Mutating a minibinder against Trypanosoma heat shock protein 67Bb

The target is heat shock protein 67Bb from Trypanosoma, possibly a single domain of it: MPLNYDQMVDLVNRNQSGESHIPIIDVRGEDEVSDTGMIPTAVNVPLNELADAVHLKDSAFAEKYGSEKPEKSKPVVLYCLKGMRAEKAREVLEQEGYTAINTYPGSWEEWSAHH

The starting minibinder is: DRELERMRRLLEALYEERDSLSGRHRYFFRVFLQGKVLFRKGRMSPSFREYVREAAREAAEVFEEARREGSLPEPLGEIFEIFARYMRQQ

Predicted starting complex, target first:
């Protein structure tokens, strides 16, 4: 289910307060993220690494990406620059058995326009 | 680096019990996971550095209060001390 900007702001706030623990994954390339930063509380798992990443043991995922590995039955939110890679990422995770995948189609382009 | 390896071991142990962390403690646990990766890479965007620095200030306040109340999980306190030292070097 796609999230809009206001829903993303609310999610970020709830993650920062600890009311939620929903992973937000930026699937852009590492160089893009290094240049611009990310949405607060997000972590970067490039699209081309995503399938392999979710096969890592939990501790190895955390060591490599700096995040708790998303659980297959619990929510996860995906975004990229403009939404296209996030949609591909959703398909990757769906194939890996994830059942509660959301996207933020506005992605970094929309987020950075507001911040 | 011995301190980063110590931090890694503490985070790994705490990972197994992360659901027992209270809301703000669970958030700071996630911040520490991110910081550990960035310290290892040695590179951080200016906006991300500011985000992590602000989170560290918040953690210091929250953990100081929790410590006075006796409610701070000990692994979090030690993780924060290592994290804070590395942030000062950044």
């Amino acid at each position: 289910m796609p999230l809009n900007y206001d829903q993303m702001v609310d999610l970020v706030n709830r993650n920062q307060s600890g009311e939620s623990h929903i992973p937000i994954i930026d699937v852009r390339g590492e160089d893009e993220v290094s240049d611009t930063g990310m949405i607060p509380t997000a972590v970067n798992v490039p699209l081309n690494e995503l399938a392999d990443a979710v096969h890592l043991k939990d501790s190895a995922f955390a060591e490599k990406y700096g995040s708790e590995k998303p659980e297959k039955s619990k929510p996860v939110v995906l975004y990229c620059l403009k939404g296209m890679r996030a949609e591909k990422a959703r398909e990757v995770l769906e194939q890996e058995g994830y059942t509660a995948i959301n996207t933020y189609p506005g992605s970094w382009e929309e987020w950075s326009a507001h911040h | 680096d011995r301190e980063l390896e110590r931090m890694r071991r503490l985070l790994e142990a705490l990972y197994e019990e992360r659901d027992s962390l209270s809301g703000r403690h669970r958030y700071f646990f996630r911040v520490f996971l991110q910081g550990k990766v960035l310290f290892r890479k040695g590179r951080m965007s200016p906006s991300f550095r500011e985000y992590v620095r602000e989170a560290a200030r918040e953690a210091a306040e929250v953990f100081e209060e929790a410590r006075r109340e006796g409610s701070l999980p000990e692994p979090l306190g030690e993780i924060f001390e290592i994290f804070a030292r590395y942030m000062r070097q950044q």

Every structure and outcome described here is a computed prediction, and none rests on a binding measurement.

The first round makes Q34N in the binder's second helix, where the glutamine hydrogen-bonds to the backbone of target A42 and rests against target V43. The mutant is far less likely to bind, by the model, and is set aside. No reliable placement on the target emerges. Asparagine keeps the amide but is one carbon shorter, which may put A42 out of reach in this setting.

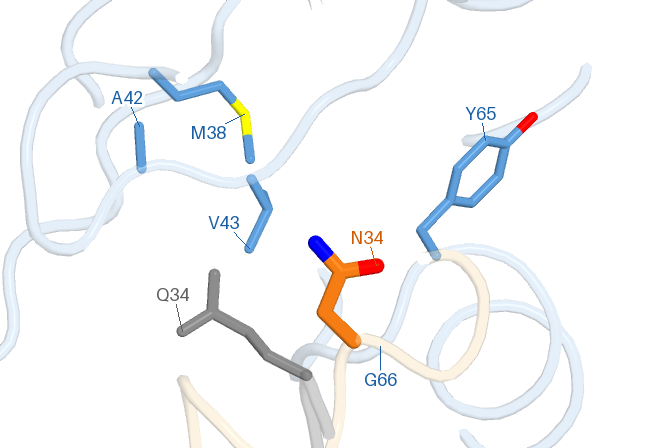
Q34N near target M38, A42, V43, Y65 and G66, with the old side chain gray, the new one orange and target residues blue. Only one of the repeated predictions is pictured each time, with dashes for its possible hydrogen bonds; the discussion ignores those that don't recur across predictions.

R26Q, in the same helix, replaces an arginine that lies against target H21 and forms a salt bridge with target E68. Predicted affinity is much lower, and the starting sequence remains the working design. The model cannot settle on a complex, suggesting that a shorter, neutral side chain is a poor substitute beside the acidic E68.

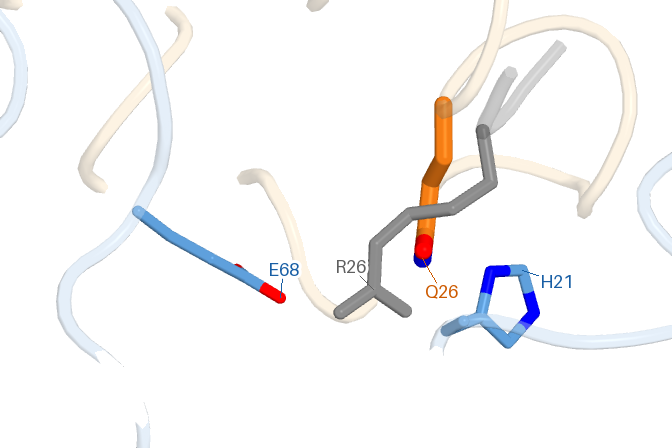
R26Q with target H21 and E68.

R8N changes a first-helix arginine that leans on target E63. The mutation is predicted to be harmless, but brings no gain and is not kept. The asparagine only grazes E63, while binder Y51 acquires a hydrogen bond to the backbone of target T41. The arginine's contact appears dispensable.

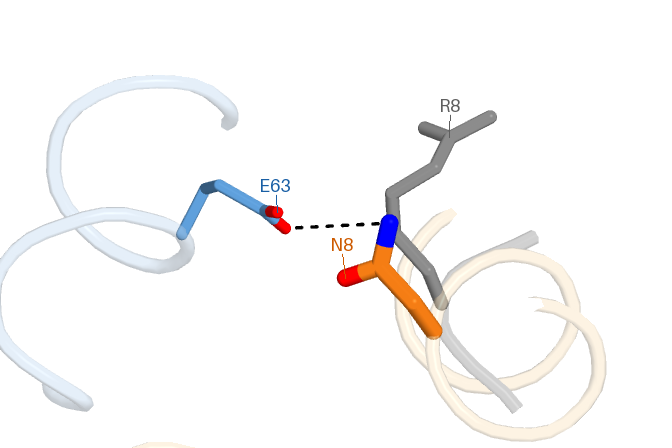
R8N beside target E63.

K36F removes a second-helix lysine that forms a salt bridge with target E63. It outperforms the start in silico and becomes the working design. The phenylalanine makes no lasting contact with the target, and binder R40 also loses its salt bridge to E63. However, binder K41 gains a hydrogen bond to the backbone of target K64, and binder R43 pairs with target E30. The benefit is probably indirect, perhaps because removing a charge from a lysine- and arginine-rich stretch lets its neighbours settle differently.

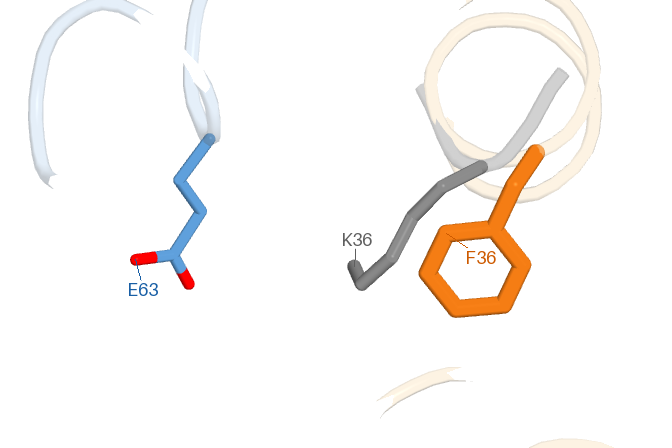
K36F beside target E63.

One residue along, V37Y puts an aromatic ring in place of a valine that touches target E63 and G66. It scores below the working design and is dropped. The tyrosine lies against target A62 and E63, while binder Y15, L33 and Y51 lose contact with target A62, G66 and P40, respectively. Binder D19 also comes close to the like-charged target E71. Accommodating the ring seems to disturb the wider fit.

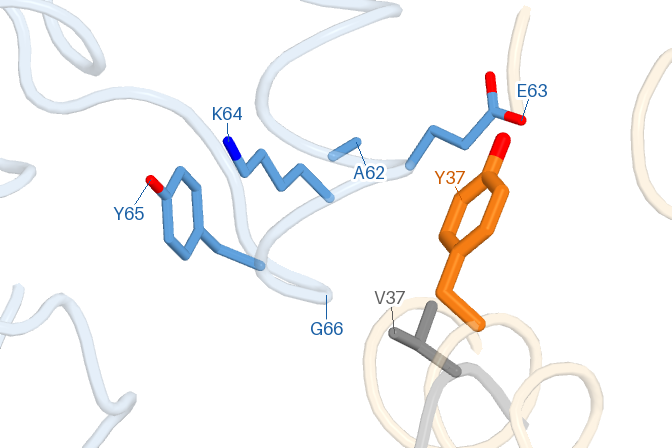
V37Y with target A62, E63, K64, Y65 and G66.

V37L exchanges the same valine, next to target E63 and G66, for a slightly longer aliphatic residue. This is predicted to be very harmful, so valine stays. The leucine meets target Y65 and G66 instead. Hydrophobicity alone does not seem sufficient, and since the larger tyrosine costs less, shape may matter more than volume.

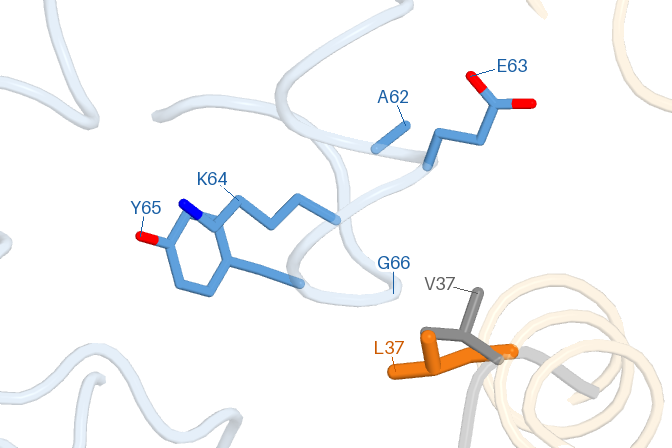
V37L with target A62, E63, K64, Y65 and G66.

V37D places a negative charge at that same contact with target E63 and G66. The variant underperforms severely in silico and is discarded. It has no dependable binding geometry, plausibly because a carboxylate would be partly shielded from water near the acidic E63.

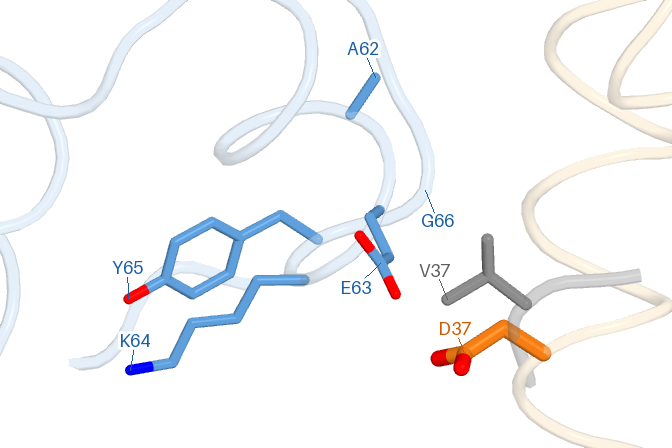
V37D with target A62, E63, K64, Y65 and G66.

A helical turn away, L33I alters the binder leucine that rests on target G66. Predicted affinity is far lower, and the leucine is retained. Isoleucine still touches G66, so the contacts do not explain the drop. Its branch next to the backbone may suit the helix less well, or fit poorly against the main chain that the target's glycine leaves exposed.

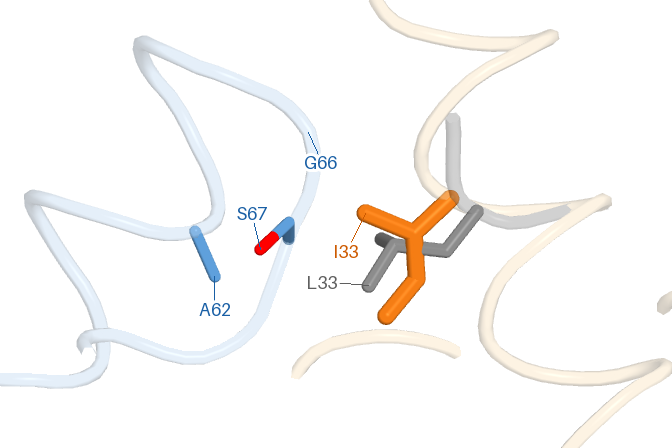
L33I with target A62, G66 and S67.

The next round combines Q34N+F36E. In the working design, binder Q34 hydrogen-bonds to the backbone of target A42, and binder F36 has no persistent partner on the target. The pair scores level with the working design and is not adopted. The asparagine lacks the A42 bond, but its main chain bonds to that of target G66, and the glutamate stays clear of the target. Q34N was very costly with lysine at binder position 36, so its effect seems to depend on context, although the two mutations cannot be separated here.

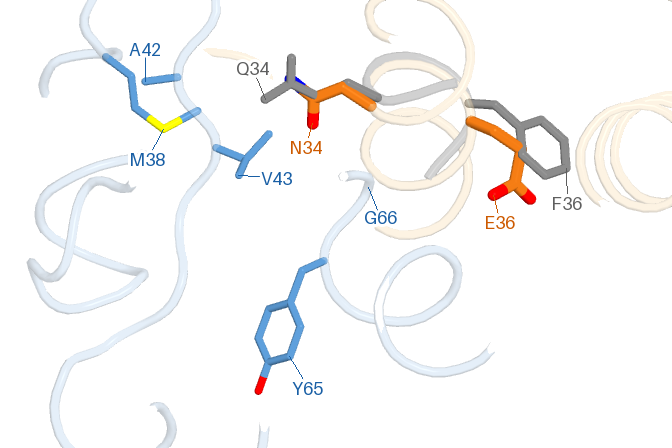
Q34N+F36E with target M38, A42, V43, Y65 and G66.

Y27N takes away a second-helix tyrosine that lies against target Q16. By the model, the mutant is much less likely to bind, and the working design stands. The prediction gives no trustworthy complex. The broad ring probably supplies a contact surface that a small polar amide cannot.

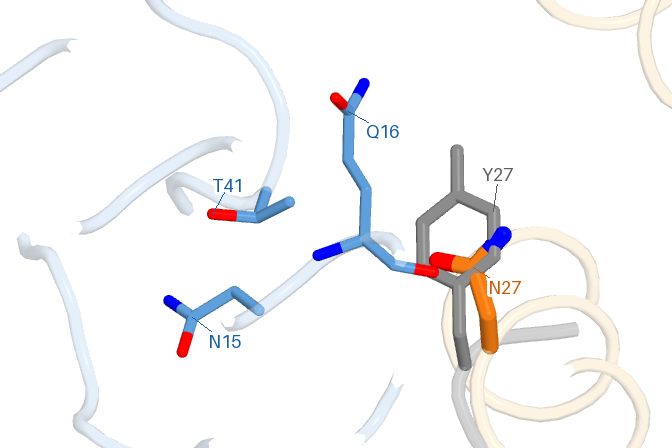
Y27N with target N15, Q16 and T41.

V52Y+E54R changes two residues in the binder's third helix, neither of which is in regular contact with the target. Together they are predicted to be helpful, and both join K36F in the working design. The new side chains do not engage the target either. Elsewhere, binder Y27 now touches target T41, binder R30 bonds to that residue's backbone, and binder Q34 regains a contact with target V43, while binder V37 leaves target G66. The pair may adjust how the helices sit together, but neither mutation can be credited individually.

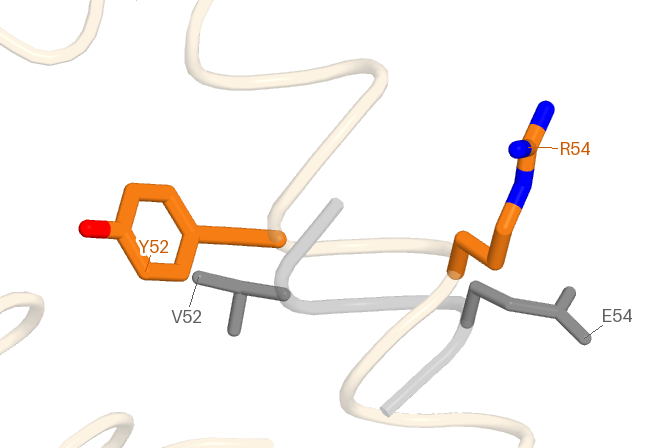
V52Y+E54R, with no target residue close enough to be drawn.

L33V shortens the binder leucine, which now spans target G66 and S67. It scores far below the working design and is not carried forward. Valine keeps G66 but misses S67. Like isoleucine, it branches at the β-carbon, so both results point to a need for leucine's particular shape.

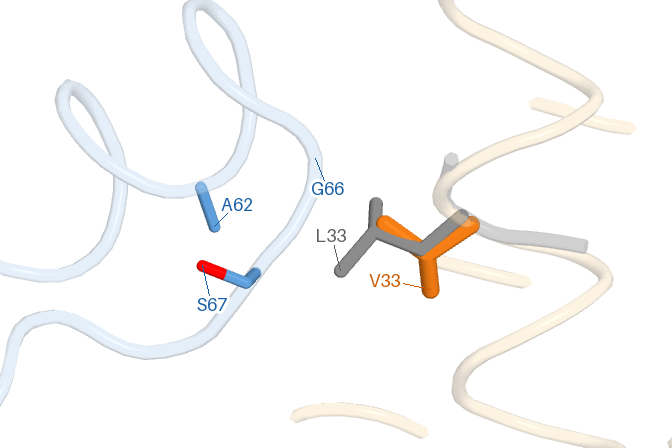
L33V with target A62, G66 and S67.

Y27H+Q34K alters the binder tyrosine that touches target Q16 and T41, along with the glutamine that bonds to target A42 and touches target V43 and G66. Predicted affinity is lower, and neither mutation is kept. The histidine bonds to the backbone of target Q16 and meets target S17 and G18, giving up T41. The lysine preserves the A42 bond and V43 contact. The binder as a whole moves, and its R24 and R26 lose their hold on target Q16, S17 and H21. Losing the tyrosine is a plausible cause, given Y27N, but the lysine may contribute.

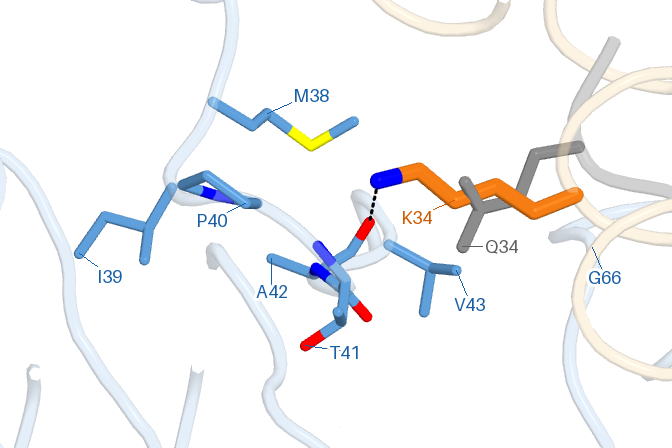
Q34K with target M38, I39, P40, T41, A42, V43 and G66.

Y51D replaces the third-helix tyrosine that rests on target P40. The mutation is predicted to be strongly harmful, and the tyrosine stays. Aspartate merely brushes target T41, while binder Y27 loses T41 and binder Q34 loses target V43. Aromatic rings stack well against proline, and a short, charged side chain probably cannot provide that support.

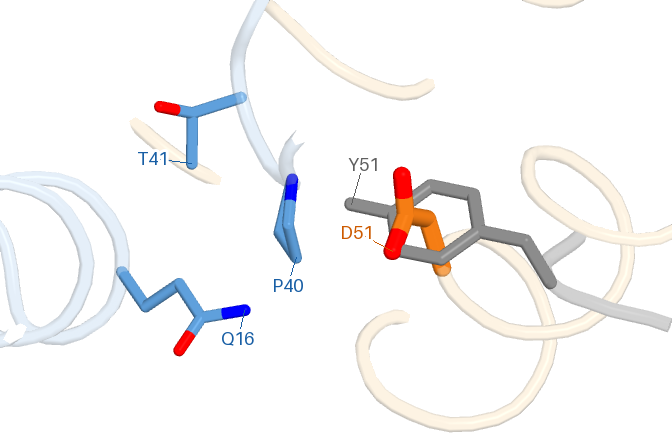
Y51D with target Q16, P40 and T41.

R18K swaps basic residues in the first helix, where the arginine lies along target E68 and forms a salt bridge with it. Predicted affinity is essentially unchanged, as is the working design. The lysine still touches E68 but lacks the salt bridge, which therefore seems less important than the contacts of binder R26.

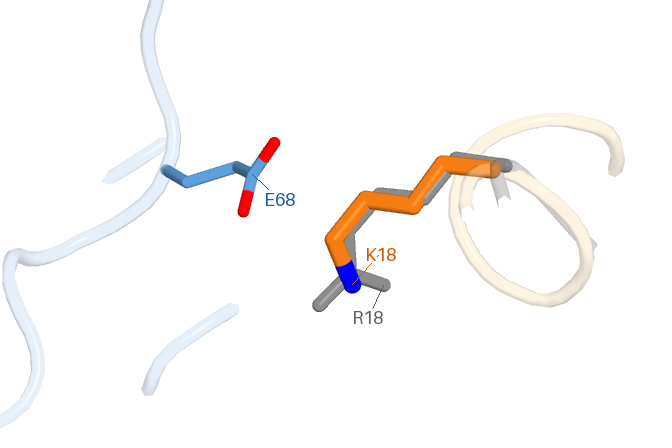
R18K beside target E68.

Q34L+R43E changes the binder glutamine at target A42, V43 and G66, and reverses the charge of a loop arginine that touches target E30 and pairs with target D31. The variant is about as likely to bind, by the model, and is not taken up. Leucine loses the A42 bond but keeps V43 and forms a main-chain bond with G66, while the glutamate disengages from the target. Binder R26 gains a hydrogen bond to target H21, and binder S47 lets go of target D35 and T36. Gains and losses may offset each other, and neither original side chain appears indispensable in this combination.

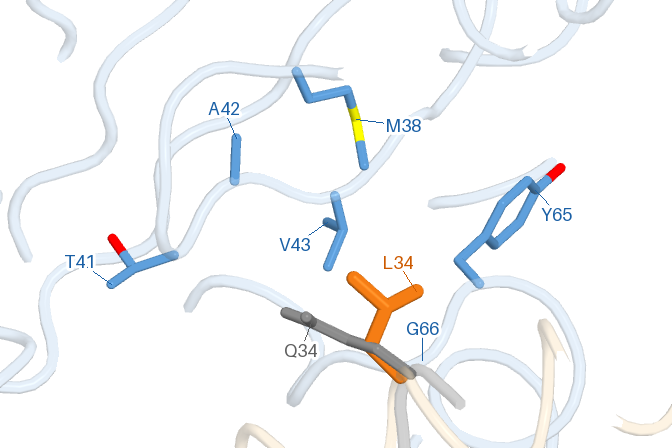
Q34L with target M38, T41, A42, V43, Y65 and G66.

R30G removes the side chain of a second-helix arginine that hydrogen-bonds to the backbone of target T41. The mutant outperforms the working design in silico and replaces it. Glycine makes only a glancing contact with target G66, so new interactions at this position do not account for the gain. Although glycine usually destabilizes helices, removing a bulky, charged residue may let this one seat more comfortably against the target.

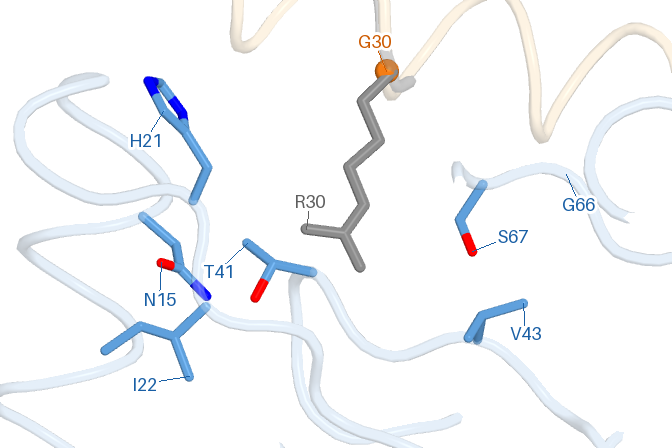
R30G with target N15, H21, I22, T41, V43, G66 and S67.

The best design overall carries R30G+K36F+V52Y+E54R and scores far above the start, with a confidently predicted interface. Its sequence is: DRELERMRRLLEALYEERDSLSGRHRYFFGVFLQGFVLFRKGRMSPSFREYYRRAAREAAEVFEEARREGSLPEPLGEIFEIFARYMRQQ

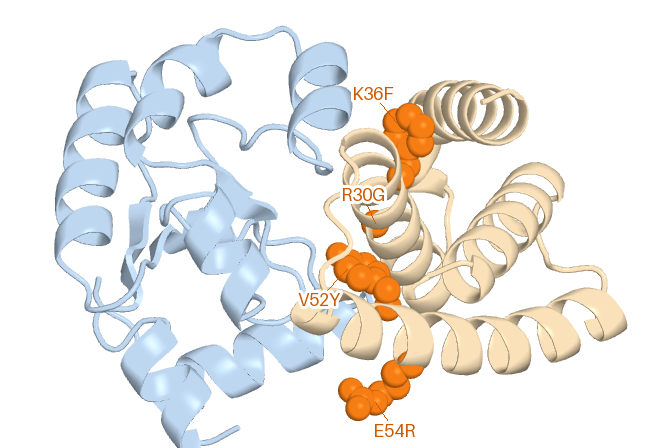
The final complex, with the target pale blue, the binder pale orange and side chains that differ from the start shown as orange spheres.

Against this target, the predictions favor an interface built around the binder's second helix. They support arginine at binder position 26 for target H21 and E68, tyrosine at 27 for target Q16 and T41, leucine at 33 for target G66 and S67, and a compact valine at 37. In the third helix, they favor an aromatic ring at 51 over target P40. Glutamine at binder position 34 suits the backbone of target A42, though other residues are tolerated in some combinations. Binder Y15, R24, R40, K41, S45, S47 and F48 also contribute contacts in the final model, but their importance is untested.

The predictions disfavor β-branched residues at binder position 33, larger or acidic ones at 37, small polar replacements for the tyrosines at 27 and 51, and glutamine at 26. They are tolerant of the changes tried at 8 and 18. They also prefer glycine to arginine at 30, phenylalanine to lysine at 36, and Y52 with R54 as a pair. None of these residues makes substantial contact with the target, so the modelled gains appear to come from how well the rest of the binder sits, even at the cost of a salt bridge or hydrogen bond.